# Nanobody variants against a bacterial mRNA interferase

A threonine in a surface loop is the landmark of this site on a bacterial mRNA interferase, an enzyme that cleaves RNA. Nothing here is measured in the lab: the structures are predicted, and each effect is judged from the computed interface.

Target sequence: MPKATRGEIWAVEFDPAVGAEIRKVRPAVVMNARNVGRLPLCIVVPLTDWKPIFADCIWFTEIAPTLENGLTKLSGADAFQVKSFSENRLKQRLGRLADAEVTSIAAAIALCVGHR

Starting nanobody: DVQLVESGGGLVQPGGSLRLSCAASGRTSSIDIMGWFRQAPGKEREFIGAINLSKGMIYYAVSEKGRFTISRDNSKNTLYLQMNSLRPEDTAVYYCAASRPVMSVRSHEFYDYWGQGTLVTVSS

Modelled complex:
């Protein structure tokens, strides 16, 4: 059984990291598709504070705070920092994104990997 | 630096009430979030609730069923946790925590400052 399900936001440990990789414990959304793989891994996209410059970046998705998603400020999902790693990096569940936002983030990942 | 000191813990019978206090001192002007966590033996620190000081927003754990209330005294930099209808499973060390602005209040990983904790024991 996966520790987290698609669309959930968790506090995730990103260290150890190298170079420009995102670091520290950050909120991140779980993007695992159902029935993909049996290893105890997760695919996540980290969230950062929103900056106006991100509106020009097609790999960012703007996320407004809601009671359900557990965020306290306007955030950006950075699909260029998508990670696949151990589910043990997931610390605490913070909330859940709306399905439309998850779909937008998936589209941003597809752009990052060159999918038509 | 910020110092947090909890008080008000102790022994209470099931069904009873207890009010915890957390006094903040030091460089408190940078603090935007204050919150309460608890830790039972062998478990991770569990989020109870928090207040965003600048906006006055109060957050409670999803599992909270209205027995606990967070409030503050603006003039004293003091956060309170009122706990009612206490049960044996509420036995834990209760911690006050504080942070600069964060993206979520629900993970203990996002808090910069911690008190030493105050023990609450709920037993007959």
């Amino acid at each position: 059984m996966p520790k987290a399900t698609r669309g959930e936001i968790w506090a995730v440990e990103f260290d150890p990291a190298v170079g420009a990789e995102i670091r520290k414990v950050r909120p991140a959304v779980v993007m695992n598709a159902r029935n993909v793989g049996r290893l105890p891994l997760c695919i996540v996209v980290p969230l950062t504070d929103w900056k106006p410059i991100f509106a020009d970046c097609i790999w960012f998705t703007e996320i407004a705070p809601t009671l359900e998603n557990g965020l306290t400020k306007l955030s950006g999902a950075d699909a260029f920092q998508v990670k696949s790693f151990s589910e043990n990096r997931l610390k605490q569940r913070l909330g859940r994104l709306a399905d439309a936002e998850v779909t937008s983030i998936a589209a941003a990942i597809a752009l990052c990997v060159g999918h038509r | 630096d910020v110092q947090l000191v909890e008080s008000g813990g102790g022994l209470v019978q099931p069904g009873g009430s207890l009010r915890l206090s957390c006094a903040a001192s030091g460089r408190t002007s940078s603090i935007d979030i204050m919150g309460w966590f608890r830790q039972a033996p062998g478990k991770e620190r569990e989020f109870i609730g928090a207040i965003n000081l600048s906006k006055g927003m109060i957050y409670y754990a999803v599992s909270e069923k209205g027995r606990f209330t967070i409030s503050r005294d603006n003039s004293k930099n003091t956060l309170y946790l009122q706990m009612n209808s206490l049960r044996p499973e509420d036995t834990a060390v209760y911690y006050c925590a504080a942070s600069r602005p964060v993206m979520s209040v629900r993970s203990h990983e996002f808090y910069d400052y911690w008190g030493q904790g105050t023990l609450v024991t709920v037993s007959s």

Numbering runs sequentially along each chain and follows no antibody scheme. The threonine, target T72, initially meets binder Y59 in CDR2 and V102 and M103 in CDR3. Further along CDR3, F110 lies against the target's strand residues A11, V25, R26, P27 and L94. Each round makes one binder mutation in the working design, the best variant so far.

Round 1. The binder with S107D is predicted to be a far weaker hit than the starting design. S107 rests against target Q92 and hydrogen-bonds to it, whereas the aspartate variant cannot be placed reliably. A charged, larger group may be a poor substitute for the small hydroxyl.

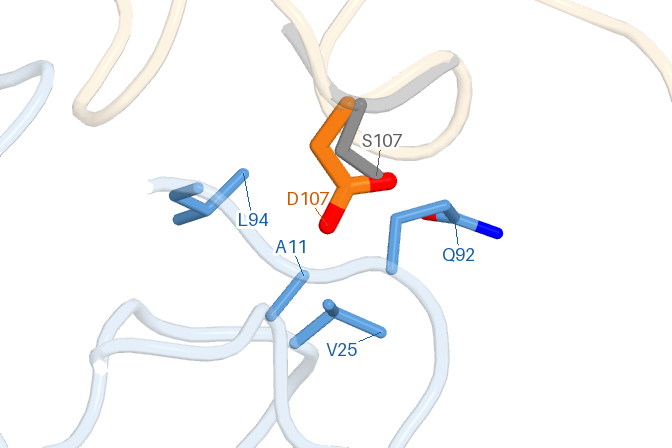
S107D laid onto the earlier pose, with the old side chain gray, the new one orange and target A11, V25, Q92 and L94 blue. The close-ups each come from a single predicted structure, whose polar contacts are dashed; the text follows the consensus of the predictions, so the two can differ.

Round 2. The sequence containing V102W is modelled to bind much more loosely. V102 makes a backbone hydrogen bond to target T72, and with tryptophan no dependable complex emerges. That bond needs no particular side chain, so the indole may instead disturb the shape of CDR3.

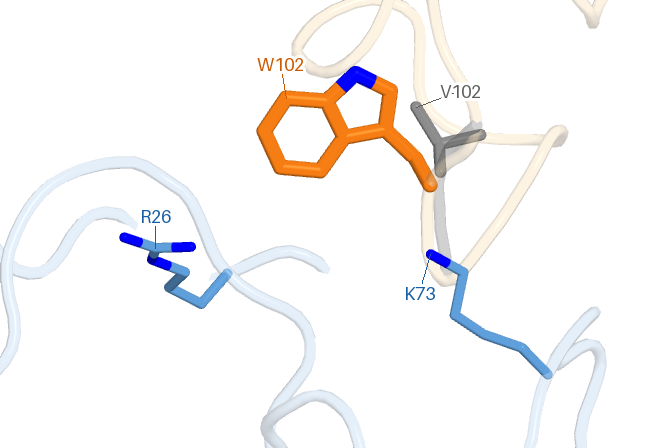
V102W laid onto the earlier pose, near target R26 and K73.

Round 3. The S104T variant's predicted engagement with the target fades sharply. Serine hydrogen-bonds to the backbone of target G70 and touches L94. Threonine also has a hydroxyl, yet the binder's placement becomes uncertain, which suggests little room for an added methyl.

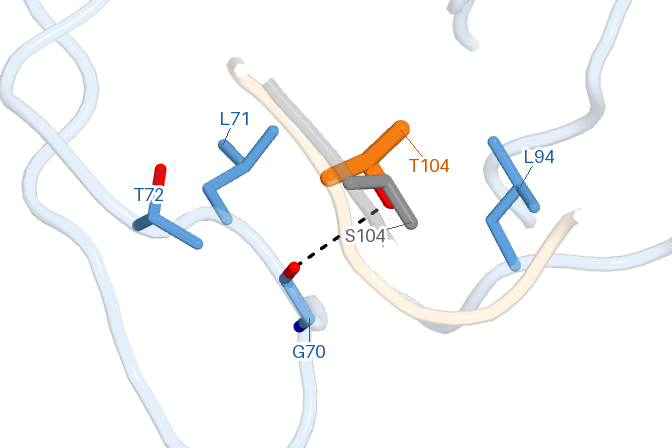
S104T beside target G70, L71, T72 and L94.

Round 4. The binder with V102Y is a weaker predicted hit than the working design. The arrangement that bonds the V102 backbone to target T72 gives way to an uncertain one. A second aromatic ring thus fares poorly here, though tyrosine costs less than tryptophan.

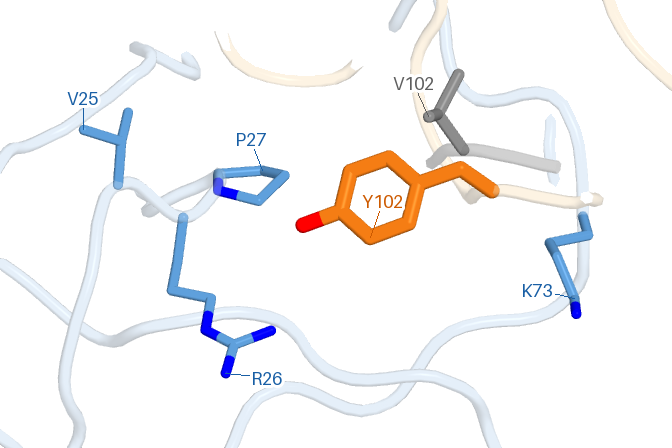
V102Y with target V25, R26, P27 and K73.

Round 5. The sequence containing V102Q is expected to bind far more loosely. Again the binder has no clear position, so the bond to target T72 cannot be followed. Since both aromatic and flexible polar replacements lose, compact, branched valine may help hold the loop's shape.

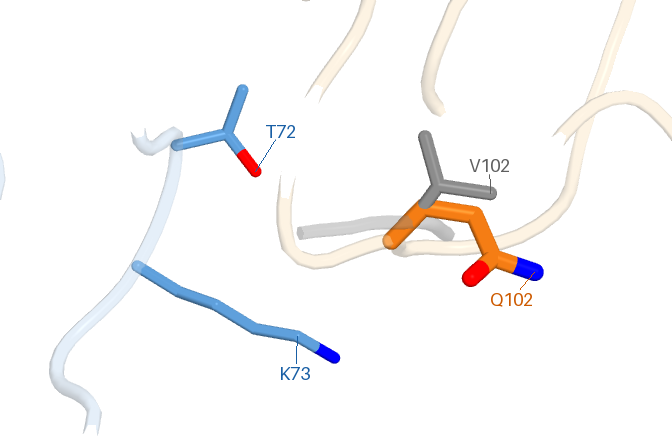
V102Q next to target T72 and K73.

Round 6. The E109L variant's computed engagement intensifies, and it becomes the working design. Glutamate touches target V25, while leucine touches both V25 and K91, probably suiting the valine and the hydrocarbon stem of the lysine. Elsewhere in CDR3, V105 settles against target T72 and takes over the backbone bond from V102. Binder R106 gains a bond to the target's L67 backbone but stops leaning on L94, and S107 loses its packing against target Q92.

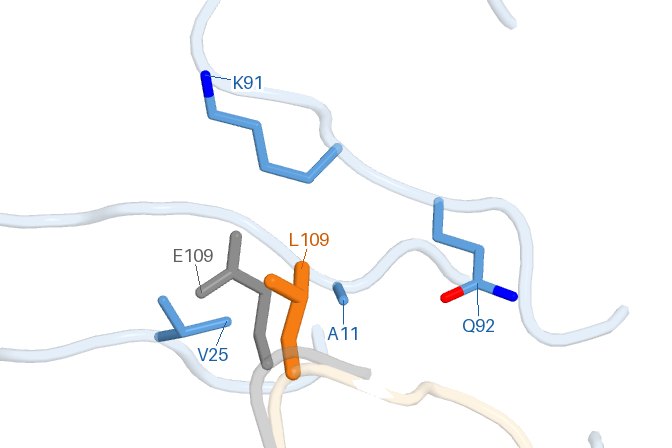
E109L among target A11, V25, K91 and Q92.

Round 7. The binder with V105Q is predicted to be a much weaker hit. Glutamine still touches target T72 but gives up the backbone bond, and binder Y59 loses its T72 contact. New backbone bonds to that threonine from V102 and M103 do not compensate. The longer side chain may displace Y59.

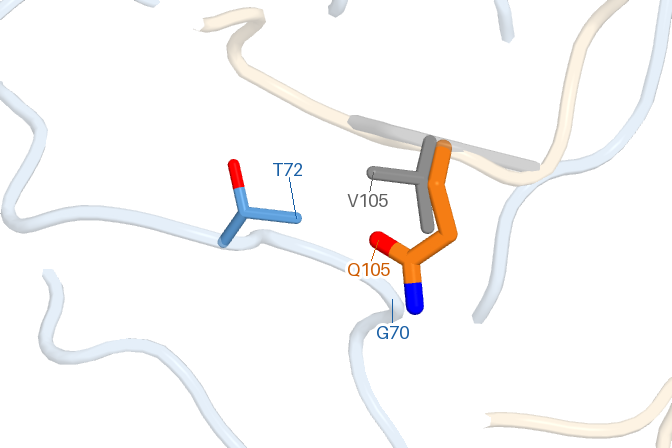
V105Q beside target G70 and T72.

Round 8. The sequence containing M103L is modelled to bind more tightly, and the mutation joins E109L in the working design. Leucine keeps methionine's contacts with target P27, L47 and T48 and its backbone pairing with T72, adding D49, K73 and another bond to T72. A backbone bond to T72 also shifts from binder V105 to V102. The branched side chain seems to fill this pocket more snugly.

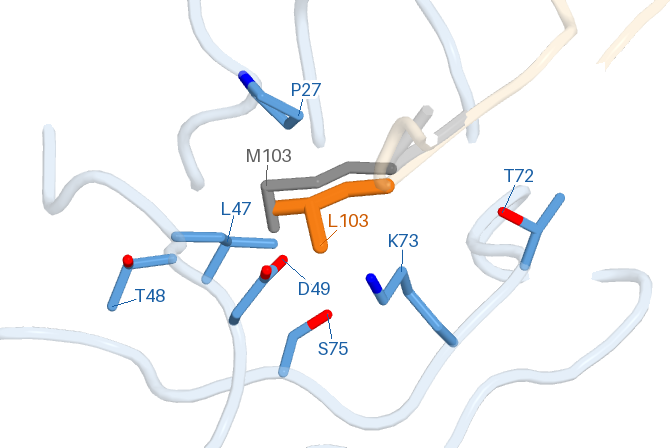
M103L among target P27, L47, T48, D49, T72 and K73.

Round 9. The V105A variant's engagement is expected to fade. Valine sits against target T72, while alanine only grazes it. The missing methyl groups probably supply useful nonpolar contact with the threonine.

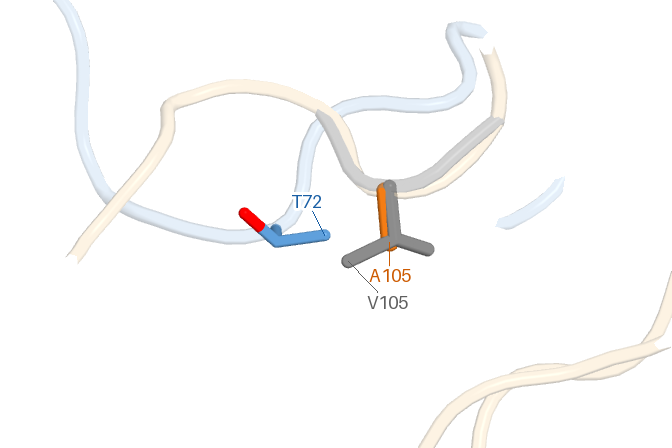
V105A next to target T72.

Round 10. The binder with L109V is a far weaker computed hit than the working design. Leucine spans target V25 and K91, but the valine variant finds no reliable placement. Hydrophobicity alone appears insufficient, and the position may need a side chain with more reach.

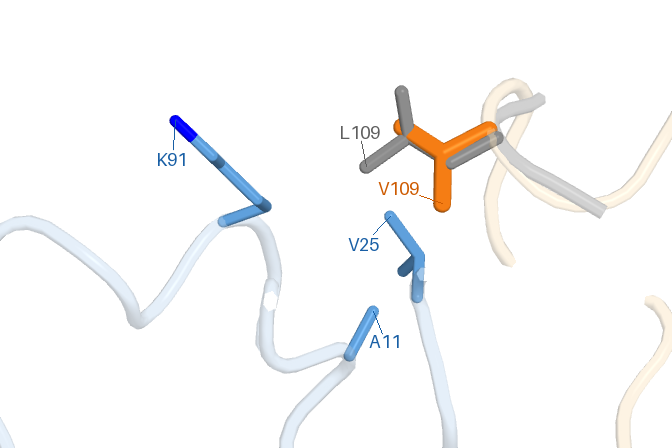
L109V with target A11, V25 and K91.

Round 11. The sequence containing L103S is predicted to bind much more loosely. Serine retains the backbone pairing with target T72, but of the pocket residues it touches only P27. Binder R106 also lets go of target L67 and G70. Backbone bonding apparently cannot make up for a largely empty pocket.

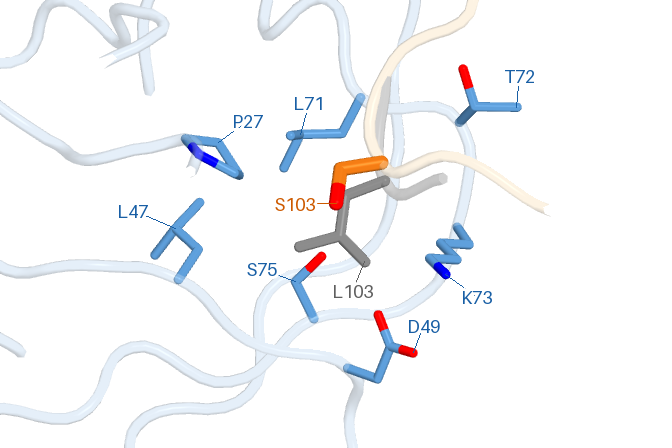
L103S among target P27, L47, D49, T72 and K73.

Round 12. The S104I variant's modelled engagement drops steeply. Isoleucine touches target L71 and L94 but cannot make serine's hydrogen bond to G70. Binder R106 loses target L67 and G70, and L109 loses V25, suggesting that the extra bulk pushes neighbouring residues out of place.

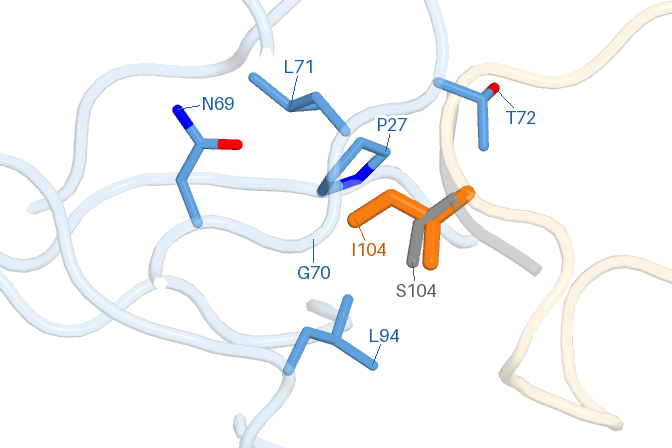
S104I beside target G70, L71, T72 and L94.

Round 13. The binder with S104N is expected to be a far weaker hit. Asparagine preserves the bond to target G70 and adds contact with L94, yet binder V102 loses its bond to T72, and R106 again parts from L67 and G70. Together with threonine and isoleucine, this points to serine's small size as important.

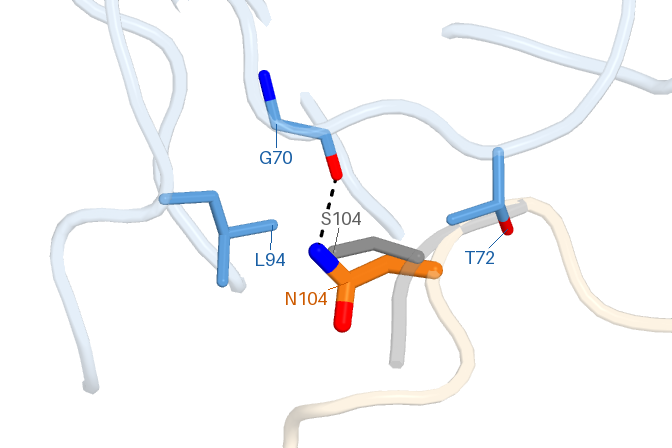
S104N with target G70, T72 and L94.

Round 14. The sequence containing V105L is computed to bind far more loosely. Leucine stays against target T72, but binder Y59 loses its contact there, as it does with glutamine. Valine may be just large enough to reach the threonine while leaving room for CDR2.

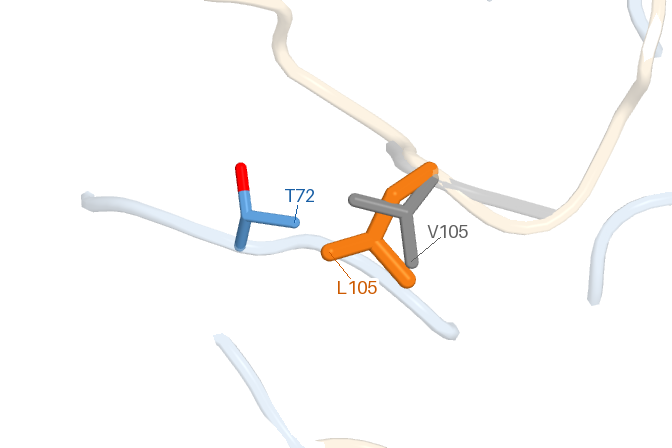
V105L beside target T72.

Round 15. The L103E variant's predicted engagement falls away sharply. Leucine's fit among target P27, L47, T48, D49 and K73 is replaced by no trustworthy arrangement. Burying a carboxylate among nonpolar side chains and near acidic D49 is a plausible cause.

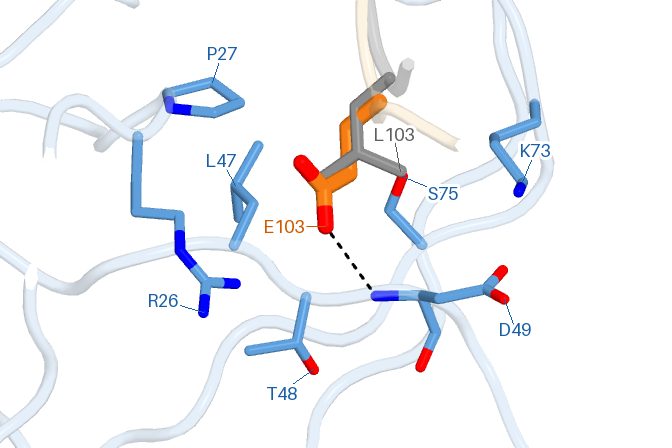
L103E among target P27, L47, T48, D49 and K73.

Round 16. The binder with R106V is modelled as a weaker hit. In the working design, arginine hydrogen-bonds to the backbones of target L67 and L94 and rests on G70. Valine only touches L94, and a new contact between binder S104 and target L71 does not restore the loss. Valine may be too short here.

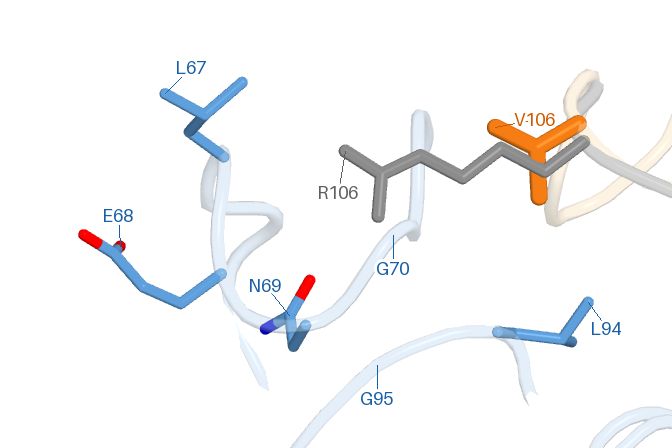
R106V near target L67, G70 and L94.

Round 17. The sequence containing R106Q is predicted to bind about as tightly as the working design, which keeps arginine. Glutamine retains the bond to target L94 and lies against that residue, while giving up L67 and G70. Binder V102 loses its bond to T72. A positive charge therefore seems dispensable at this position.

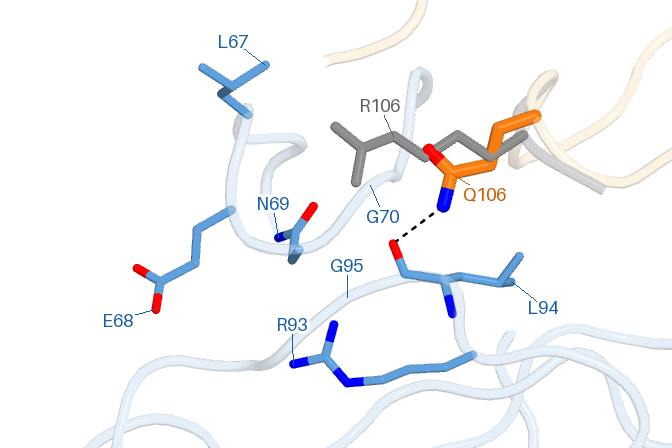
R106Q near target L67, G70, R93 and L94.

Round 18. The R106Y variant's engagement is expected to intensify, and the mutation is carried forward. Tyrosine gives up arginine's hydrogen bonds and lies against target G70 and T72. Binder L103 gains backbone pairing with K73 and contact with S75, and a backbone bond to T72 passes from V102 to V105. The flat ring may seat CDR3 more closely along the target loop.

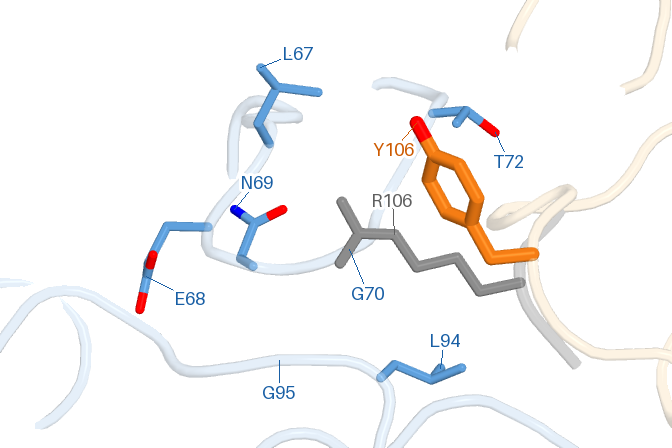
R106Y near target L67, G70, T72 and L94.

The best design overall combines M103L, R106Y and E109L. Its predicted binding is far better than that of the starting nanobody, and its interface is modelled with confidence.

Final sequence: DVQLVESGGGLVQPGGSLRLSCAASGRTSSIDIMGWFRQAPGKEREFIGAINLSKGMIYYAVSEKGRFTISRDNSKNTLYLQMNSLRPEDTAVYYCAASRPVLSVYSHLFYDYWGQGTLVTVSS

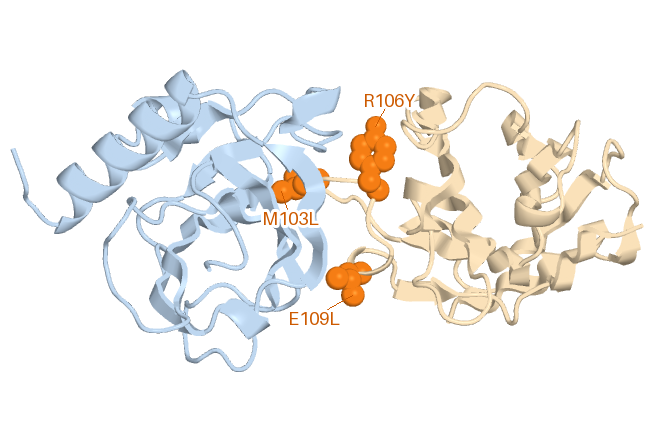
The final complex, with the target pale blue, the binder pale orange and the side chains from M103L, R106Y and E109L as orange spheres.

The predictions favor a CDR3 that follows the target's G70 to K73 loop with backbone hydrogen bonds and covers the adjoining strands with nonpolar side chains. Binder position 103 does best with leucine, filling the pocket around target P27, L47 and T48. Binder Y59, a valine at 105 and a tyrosine at 106 gather around target T72. On the strands, leucine at 109 reaches target V25 and K91 beside the broad contact made by F110, although neither F110 nor Y59 is tested by mutation. Serines at 104 and 107 provide small hydrogen-bonding groups for target G70 and Q92, and valine remains preferred at 102 even without a direct contact in the final model.

The predictions disfavor side chains larger than serine at 104, longer or shorter ones at 105, and aromatics or glutamine at 102. They also argue against acidic residues at 103 and 107, serine in the pocket at 103, and valine at 106 or 109, where reach appears to matter.